The target is the histidine phosphotransfer (Hpt) domain of a signal transduction protein from Desulfoluna.

Target sequence: MDLKAIGEDLGLEESEFLEIVELFLETAEADITRLKQAIDGHDMQTLTEAAHSLKGSAGNLGFTEIYRLSKEIETAAREHTLDSLGPVLDSIETLKGDIQDALNAKTA

Starting nanobody (VHH): QLQLVESGGGLVQAGGSMRLSCAASGSILFYPMGWHRQAPGKQRELVAAIFFKRTDYDDSVKGRFTISRDNTKNTVYLQMNSLKVEDTAVYYCARPEGSGSDYGYWGQGTQVTVSS

In silico complex, binder last:
Amino acid sequence: MDLKAIGEDLGLEESEFLEIVELFLETAEADITRLKQAIDGHDMQTLTEAAHSLKGSAGNLGFTEIYRLSKEIETAAREHTLDSLGPVLDSIETLKGDIQDALNAKTA
Amino acid sequence: QLQLVESGGGLVQAGGSMRLSCAASGSILFYPMGWHRQAPGKQRELVAAIFFKRTDYDDSVKGRFTISRDNTKNTVYLQMNSLKVEDTAVYYCARPEGSGSDYGYWGQGTQVTVSS
């Protein structure tokens, strides 16, 4: 994952973007927790809200796969089709881990 | 859904200053925010935009207007200096519904009237 290139595409200096990525990872962790709880509780409103939040933040920061997967969860919540969301959420957590690893390599 | 509420408009003499505020009912942290304006008989136009530390301005307001944000208050500001009669308009705060600059959430607007 090339965080410098992603930030440059947004017109941001690398150090500015890395600060924002740190905030994103904190926010994404909270959103993922809400997604898990909402799936377990069949809470469609919370599921939609958490997916929408993660979709917006990931999309605006150029994390396009997290954006796409979050949009998939948002659609599934509207259609009440929750059966296949486990693998989608696992993929989001893996991608978040990749971003965390890239951030750690830049700020060690 | 997200609500945006503008305030701070009013009547001001040419050459004067005014500060507009836009309070959001939800987080604006990871979204580009914009101020637009619509003068009588004209189309709405982008005045200024902010995304983190990056700011962009319409040429007609560069050097006179400053956009800023306070993420802890979910508030965006427009500082308007050296106001001209041509700045008279309804000013709207906007945020994208999703990603990018396709603004889907708009405030009610605040009137700014600049008298000579």

The site is mostly helical. From the binder's CDR1 loop, Phe30 rests on a largely hydrophobic patch of target Ile20, Leu23, Phe24, Thr27, Ser57 and Leu61. CDR2 lies against target Leu10, Leu12 and Glu16, while the CDR3 backbone hydrogen-bonds to target His52 and Asn60.

All edits are in the binder, and numbering is sequential along each chain, not by an antibody scheme. Structures and effects alike are computed rather than measured, with each effect resting on how a structure prediction model rates the interface.

## Trial 1: Position 52

What happens if we change phenylalanine 52 to methionine?

Result: The edit is predicted to weaken binding. The ring touches target Leu12, Ile20 and Leu61, and the slimmer methionine misses Leu61. Hydrogen bonds from binder Arg54 and Gly98 also go, suggesting a looser fit. We keep the starting design.

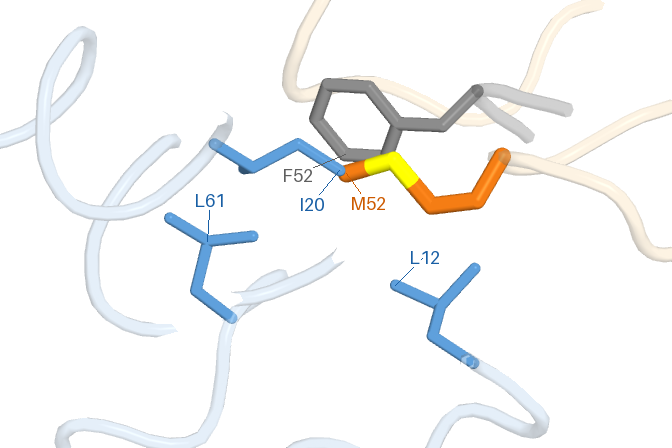
Phenylalanine 52 to methionine, with the old side chain gray, the new one orange, and target Leu12, Ile20 and Leu61 blue. In every panel, a dashed line is a polar contact in that particular model; a bond that most other predictions lack is treated as absent in the text.

## Trial 2: All three loops

What about proline 32 to glycine, phenylalanine 51 to leucine and proline 96 to valine together?

Result: They are predicted to improve binding, and all three enter the best design so far. Gly32 and Val96 form backbone hydrogen bonds to target Asn60, while Leu51 leaves that residue but stays on target Leu10. Replacing proline frees a backbone NH, which may help outweigh losses elsewhere, including binder Phe30's backbone bond to Asn60. No single edit can yet take the credit.

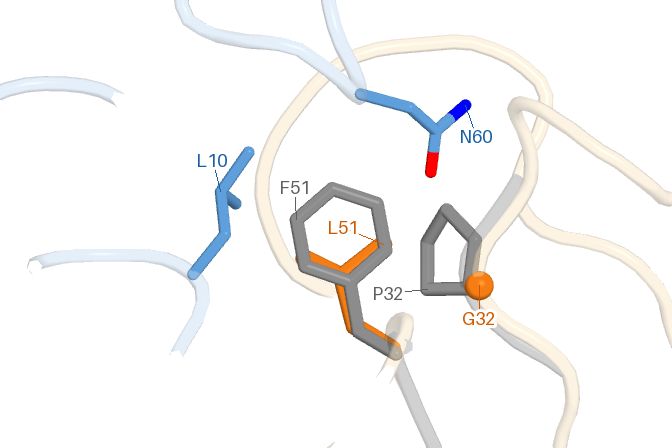
Phenylalanine 51 to leucine and proline 32 to glycine near target Leu10 and Asn60, with the old binder laid onto the new pose.

## Trial 3: Positions 32 and 53

How does the design fare with glycine 32 to tyrosine and lysine 53 to arginine?

Result: Affinity is expected to be greatly reduced. Arg53 preserves lysine's salt bridge to target Glu16 but leaves target Leu12, and positions 32 and 96 lose their backbone bonds to target Asn60. Tyrosine may crowd the loops, though either edit could be responsible.

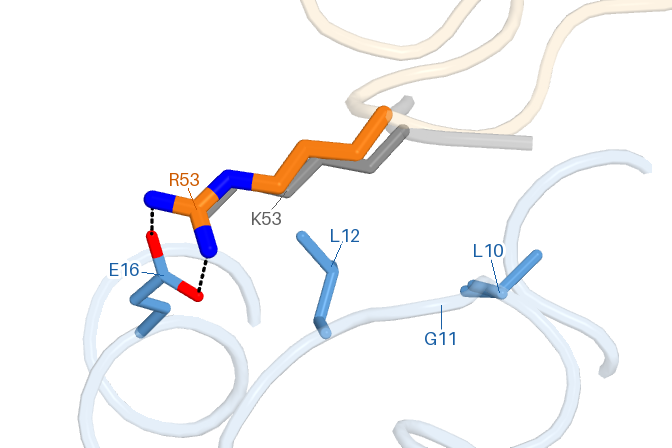
Lysine 53 to arginine beside target Leu12 and Glu16.

## Trial 4: Two leucines

What follows from phenylalanine 30 to leucine and glycine 98 to leucine?

Result: By the model, this variant is far less likely to bind. Leu30 covers less of the hydrophobic patch, missing target Ile20, and Leu98 gives up glycine's backbone bonds to target Asn60. Both losses plausibly matter.

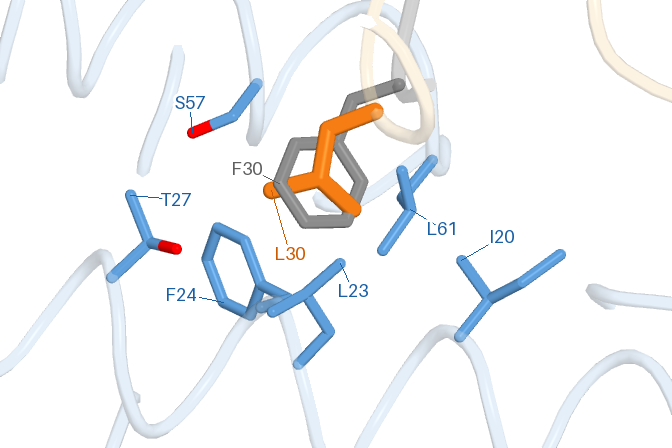
Phenylalanine 30 to leucine among target Ile20, Leu23, Phe24 and Leu61.

## Trial 5: Two tryptophans

Suppose we change arginine 54 to tryptophan and serine 99 to tryptophan: what then?

Result: The pair is predicted to impair binding severely. Beforehand, Arg54 hydrogen-bonds to the backbone of target Asp9 and lies against target Leu10, while Ser99 touches target Tyr67. Afterward the model cannot place the binder reliably, so excess bulk is only a guess.

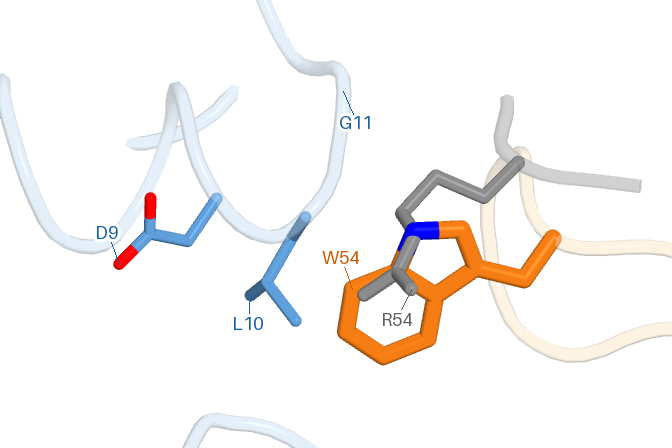
Arginine 54 to tryptophan near target Asp9, Leu10 and Gly11.

## Trial 6: Neighbors in CDR3

What do glycine 98 to leucine and serine 99 to phenylalanine do?

Result: They are predicted to weaken binding greatly. Leu98 now meets target Tyr67 and the Phe99 backbone bonds to target Asn60, but positions 98 and 32 lose their own bonds to Asn60. A side chain at 98 may force the loop out of a shape that glycine allows.

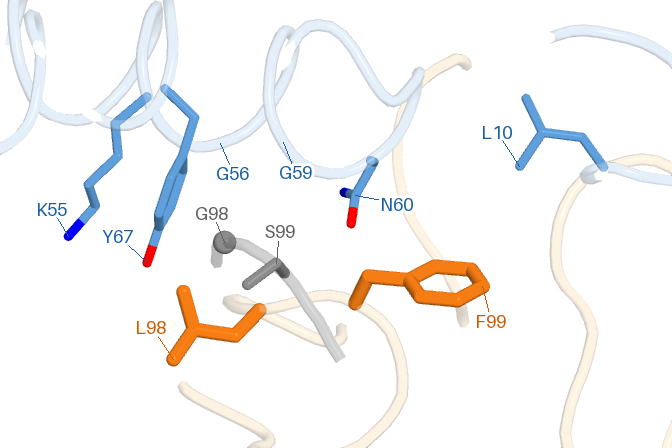
Glycine 98 to leucine and serine 99 to phenylalanine near target Asn60 and Tyr67.

## Trial 7: Two asparagines

Which way do glycine 32 to asparagine and arginine 54 to asparagine move the design?

Result: A large reduction in affinity is expected. Positions 32 and 96 lose their backbone bonds to target Asn60, and position 54 shifts its hydrogen bond from target Asp9 to target Leu10. The resemblance to trial 3 casts suspicion on replacing Gly32, without isolating it.

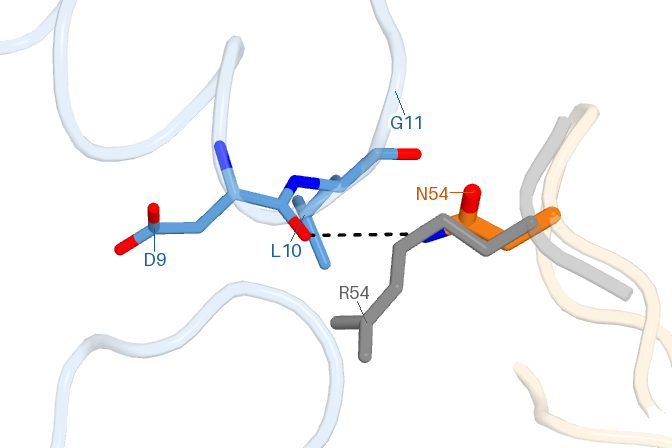
Arginine 54 to asparagine beside target Asp9, Leu10 and Gly11.

## Trial 8: CDR1 and CDR2

What would you expect from leucine 29 to phenylalanine, phenylalanine 30 to histidine and leucine 51 to methionine?

Result: Binding is predicted to be strongly impaired. Phe29 reaches target Ile20, but His30 retains only Ile20 and Leu23 of the target patch, and Met51 merely grazes target Leu10. A polar imidazole probably suits this greasy surface poorly, though the effects cannot be separated.

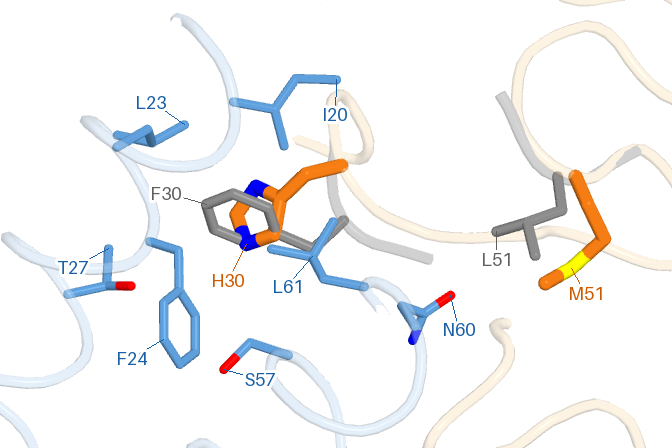
Phenylalanine 30 to histidine and leucine 51 to methionine, with target Ile20, Leu23, Phe24 and Asn60.

## Trial 9: Positions 29 and 99

And leucine 29 to isoleucine with serine 99 to alanine?

Result: Predicted binding is essentially unchanged, and neither edit is kept. Ile29 settles against target Leu23, which leucine only brushes. Ala99 touches target Tyr67 as serine does, suggesting that the hydroxyl is dispensable.

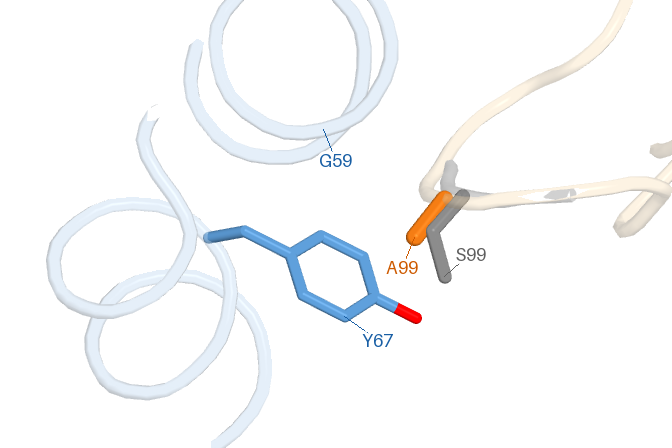
Serine 99 to alanine beside target Gly59 and Tyr67.

## Trial 10: Position 54

What does arginine 54 to glycine do on its own?

Result: It makes the design far less likely to bind, by the model. Arginine engages target Asp9 and Leu10, whereas glycine yields no dependable binding geometry. A side chain here probably helps locate CDR2.

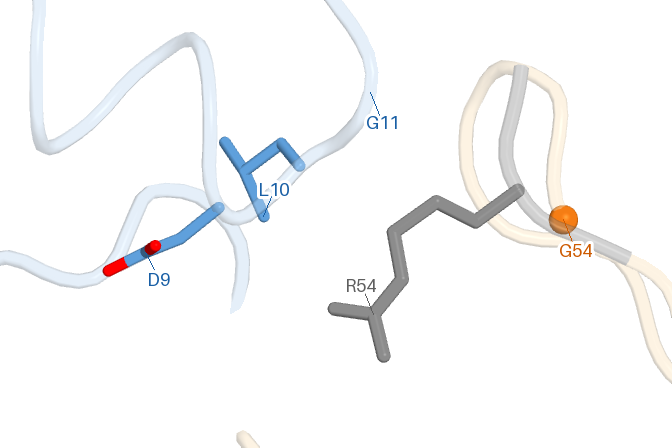
Arginine 54 to glycine near target Asp9, Leu10 and Gly11.

## Trial 11: Position 51

What if we change leucine 51 to phenylalanine, the starting residue?

Result: The reversal is predicted to weaken binding sharply, so leucine matters in this design. Both side chains touch target Leu10, and the only loss is binder Tyr31's contact with target Ser57. The contacts do not explain so large an effect.

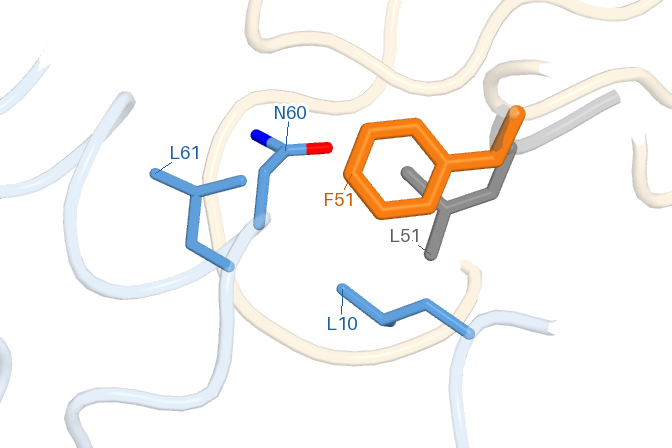
Leucine 51 to phenylalanine among target Leu10, Asn60 and Leu61.

## Trial 12: CDR1 and CDR3

How do phenylalanine 30 to tyrosine, tyrosine 31 to asparagine and serine 99 to lysine fare?

Result: Together they are expected to reduce affinity greatly. The old residues touch the target's hydrophobic patch, its Gly56, Ser57 and Asn60, and its Tyr67, respectively. The new complex is too uncertain to interpret, though burying a hydroxyl at position 30 could be one cost.

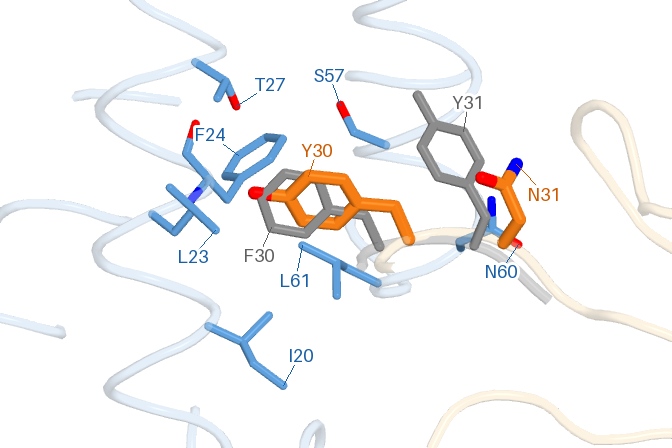
Phenylalanine 30 to tyrosine and tyrosine 31 to asparagine near target Phe24, Ser57 and Asn60.

## Trial 13: Positions 98 and 99

What comes of glycine 98 to glutamate and serine 99 to asparagine?

Result: The model predicts heavily impaired binding. Glu98 gains a salt bridge to target Lys55 and a hydrogen bond to target Tyr67, which Asn99 leaves. Yet binder positions 31, 32 and 98 all lose hold of target Asn60, and the new polar contacts apparently cannot compensate.

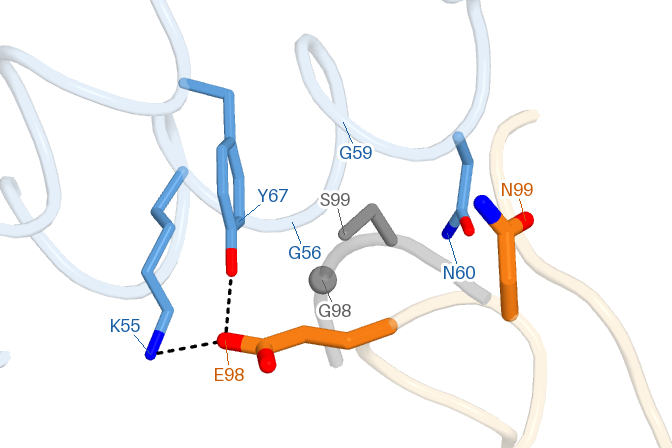
Glycine 98 to glutamate and serine 99 to asparagine, with target Lys55, Asn60 and Tyr67.

## Trial 14: Position 53

What is the effect of lysine 53 to leucine?

Result: Binding is predicted to weaken greatly. Lysine lies along target Leu12 and pairs with target Glu16, while the leucine variant cannot be placed with confidence. Leucine cannot form that salt bridge, which may be the reason.

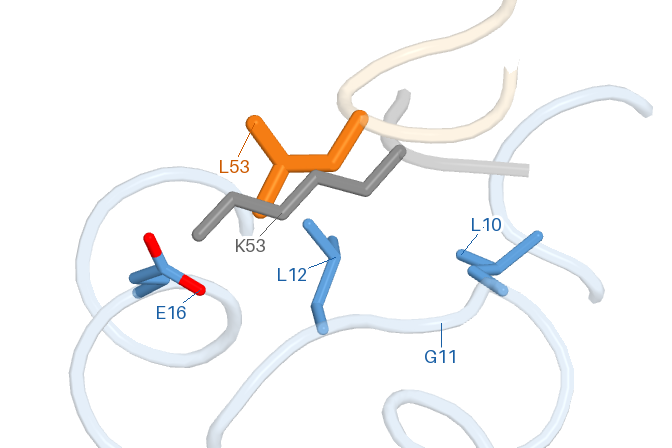
Lysine 53 to leucine beside target Leu12 and Glu16.

## Trial 15: Positions 54 and 99

What happens with arginine 54 to asparagine and serine 99 to alanine?

Result: The pair is expected to enhance affinity, and both edits join the best design so far. Contacts with target Asp9, Leu10 and Tyr67 persist, and binder Leu29 gains one with target Ile20. Asparagine may do arginine's job with less flexibility to lose, although neither edit is isolated. Its acceptance here further implicates Asn32 in trial 7.

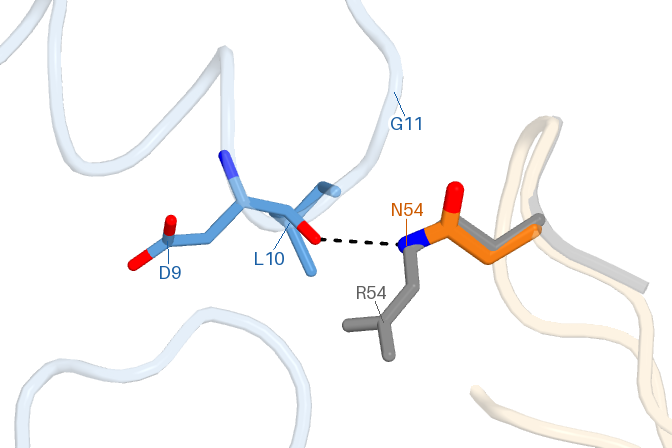
Arginine 54 to asparagine, with target Asp9, Leu10 and Gly11.

## Trial 16: Position 97

How does glutamate 97 to threonine turn out?

Result: By the model, the variant is much less likely to bind. Glutamate rests against target His52 and hydrogen-bonds to it, whereas threonine hardly reaches it, presumably being too short. Binder Leu29 and Tyr31 also lose contacts.

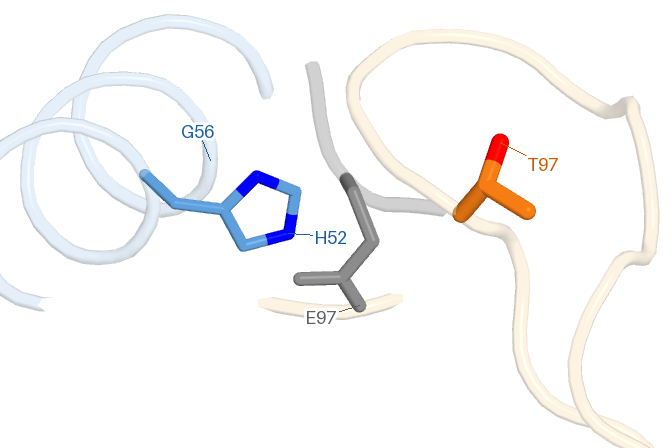
Glutamate 97 to threonine near target His52 and Gly56.

## Trial 17: Position 52

What does phenylalanine 52 to methionine do in the best design so far?

Result: This time it is predicted to strengthen binding, and it is kept. Met52 again misses target Leu61 but retains target Leu10, Leu12 and Ile20. Binder Lys53 and Asn54 gain hydrogen bonds to the target backbone at Leu10 and Gly11, respectively. With its neighbors changed since trial 1, flexible methionine may let CDR2 settle closer.

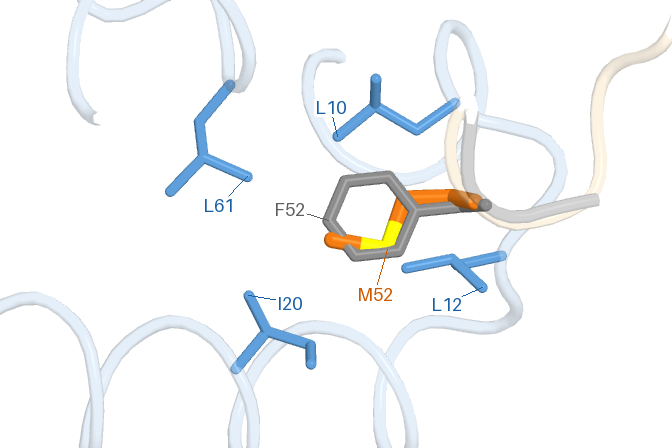
Phenylalanine 52 to methionine among target Leu10, Leu12, Ile20 and Leu61.

## What does this target want?

The overall best design carries the edits of trials 2, 15 and 17, and by the model it is far more likely to bind than the start.

Final sequence: QLQLVESGGGLVQAGGSMRLSCAASGSILFYGMGWHRQAPGKQRELVAAILMKNTDYDDSVKGRFTISRDNTKNTVYLQMNSLKVEDTAVYYCARVEGAGSDYGYWGQGTQVTVSS

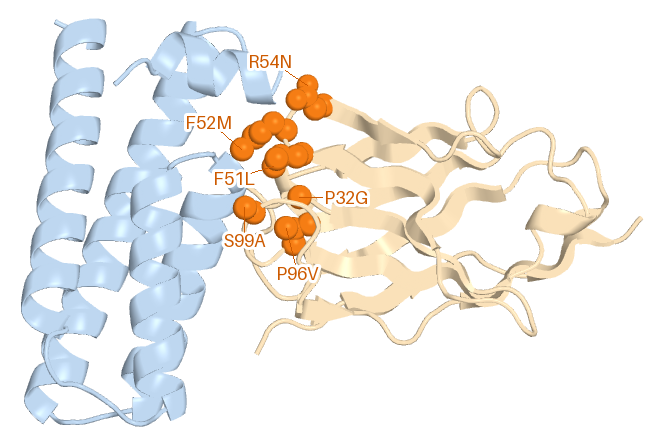
The final complex, with the target pale blue, the binder pale orange and side chains that differ from the start as orange spheres.

In CDR1, the predictions favor Phe30 on the hydrophobic patch and Tyr31 against target Gly56 and Asn60, although both are edited only in combinations. They also favor backbone bonds to Asn60 from binder Gly32 and Val96. Every variant replacing Gly32 or Gly98 fares much worse, always alongside another edit. Gly98 has no steady contact in the final complex, so its role may be loop shape.

In CDR2, the predictions favor leucine over phenylalanine at 51, a positive Lys53 facing target Glu16, and a hydrogen-bonding side chain such as Asn54 against the target backbone. Methionine at 52 is preferred only after other edits are in place. In CDR3, they favor Glu97 reaching target His52 and a small residue at 99 beside target Tyr67.

The predictions argue against removing the side chain at 54, putting leucine at 53 or threonine at 97, and trading the backbone bonds around target Asn60 for new side-chain contacts.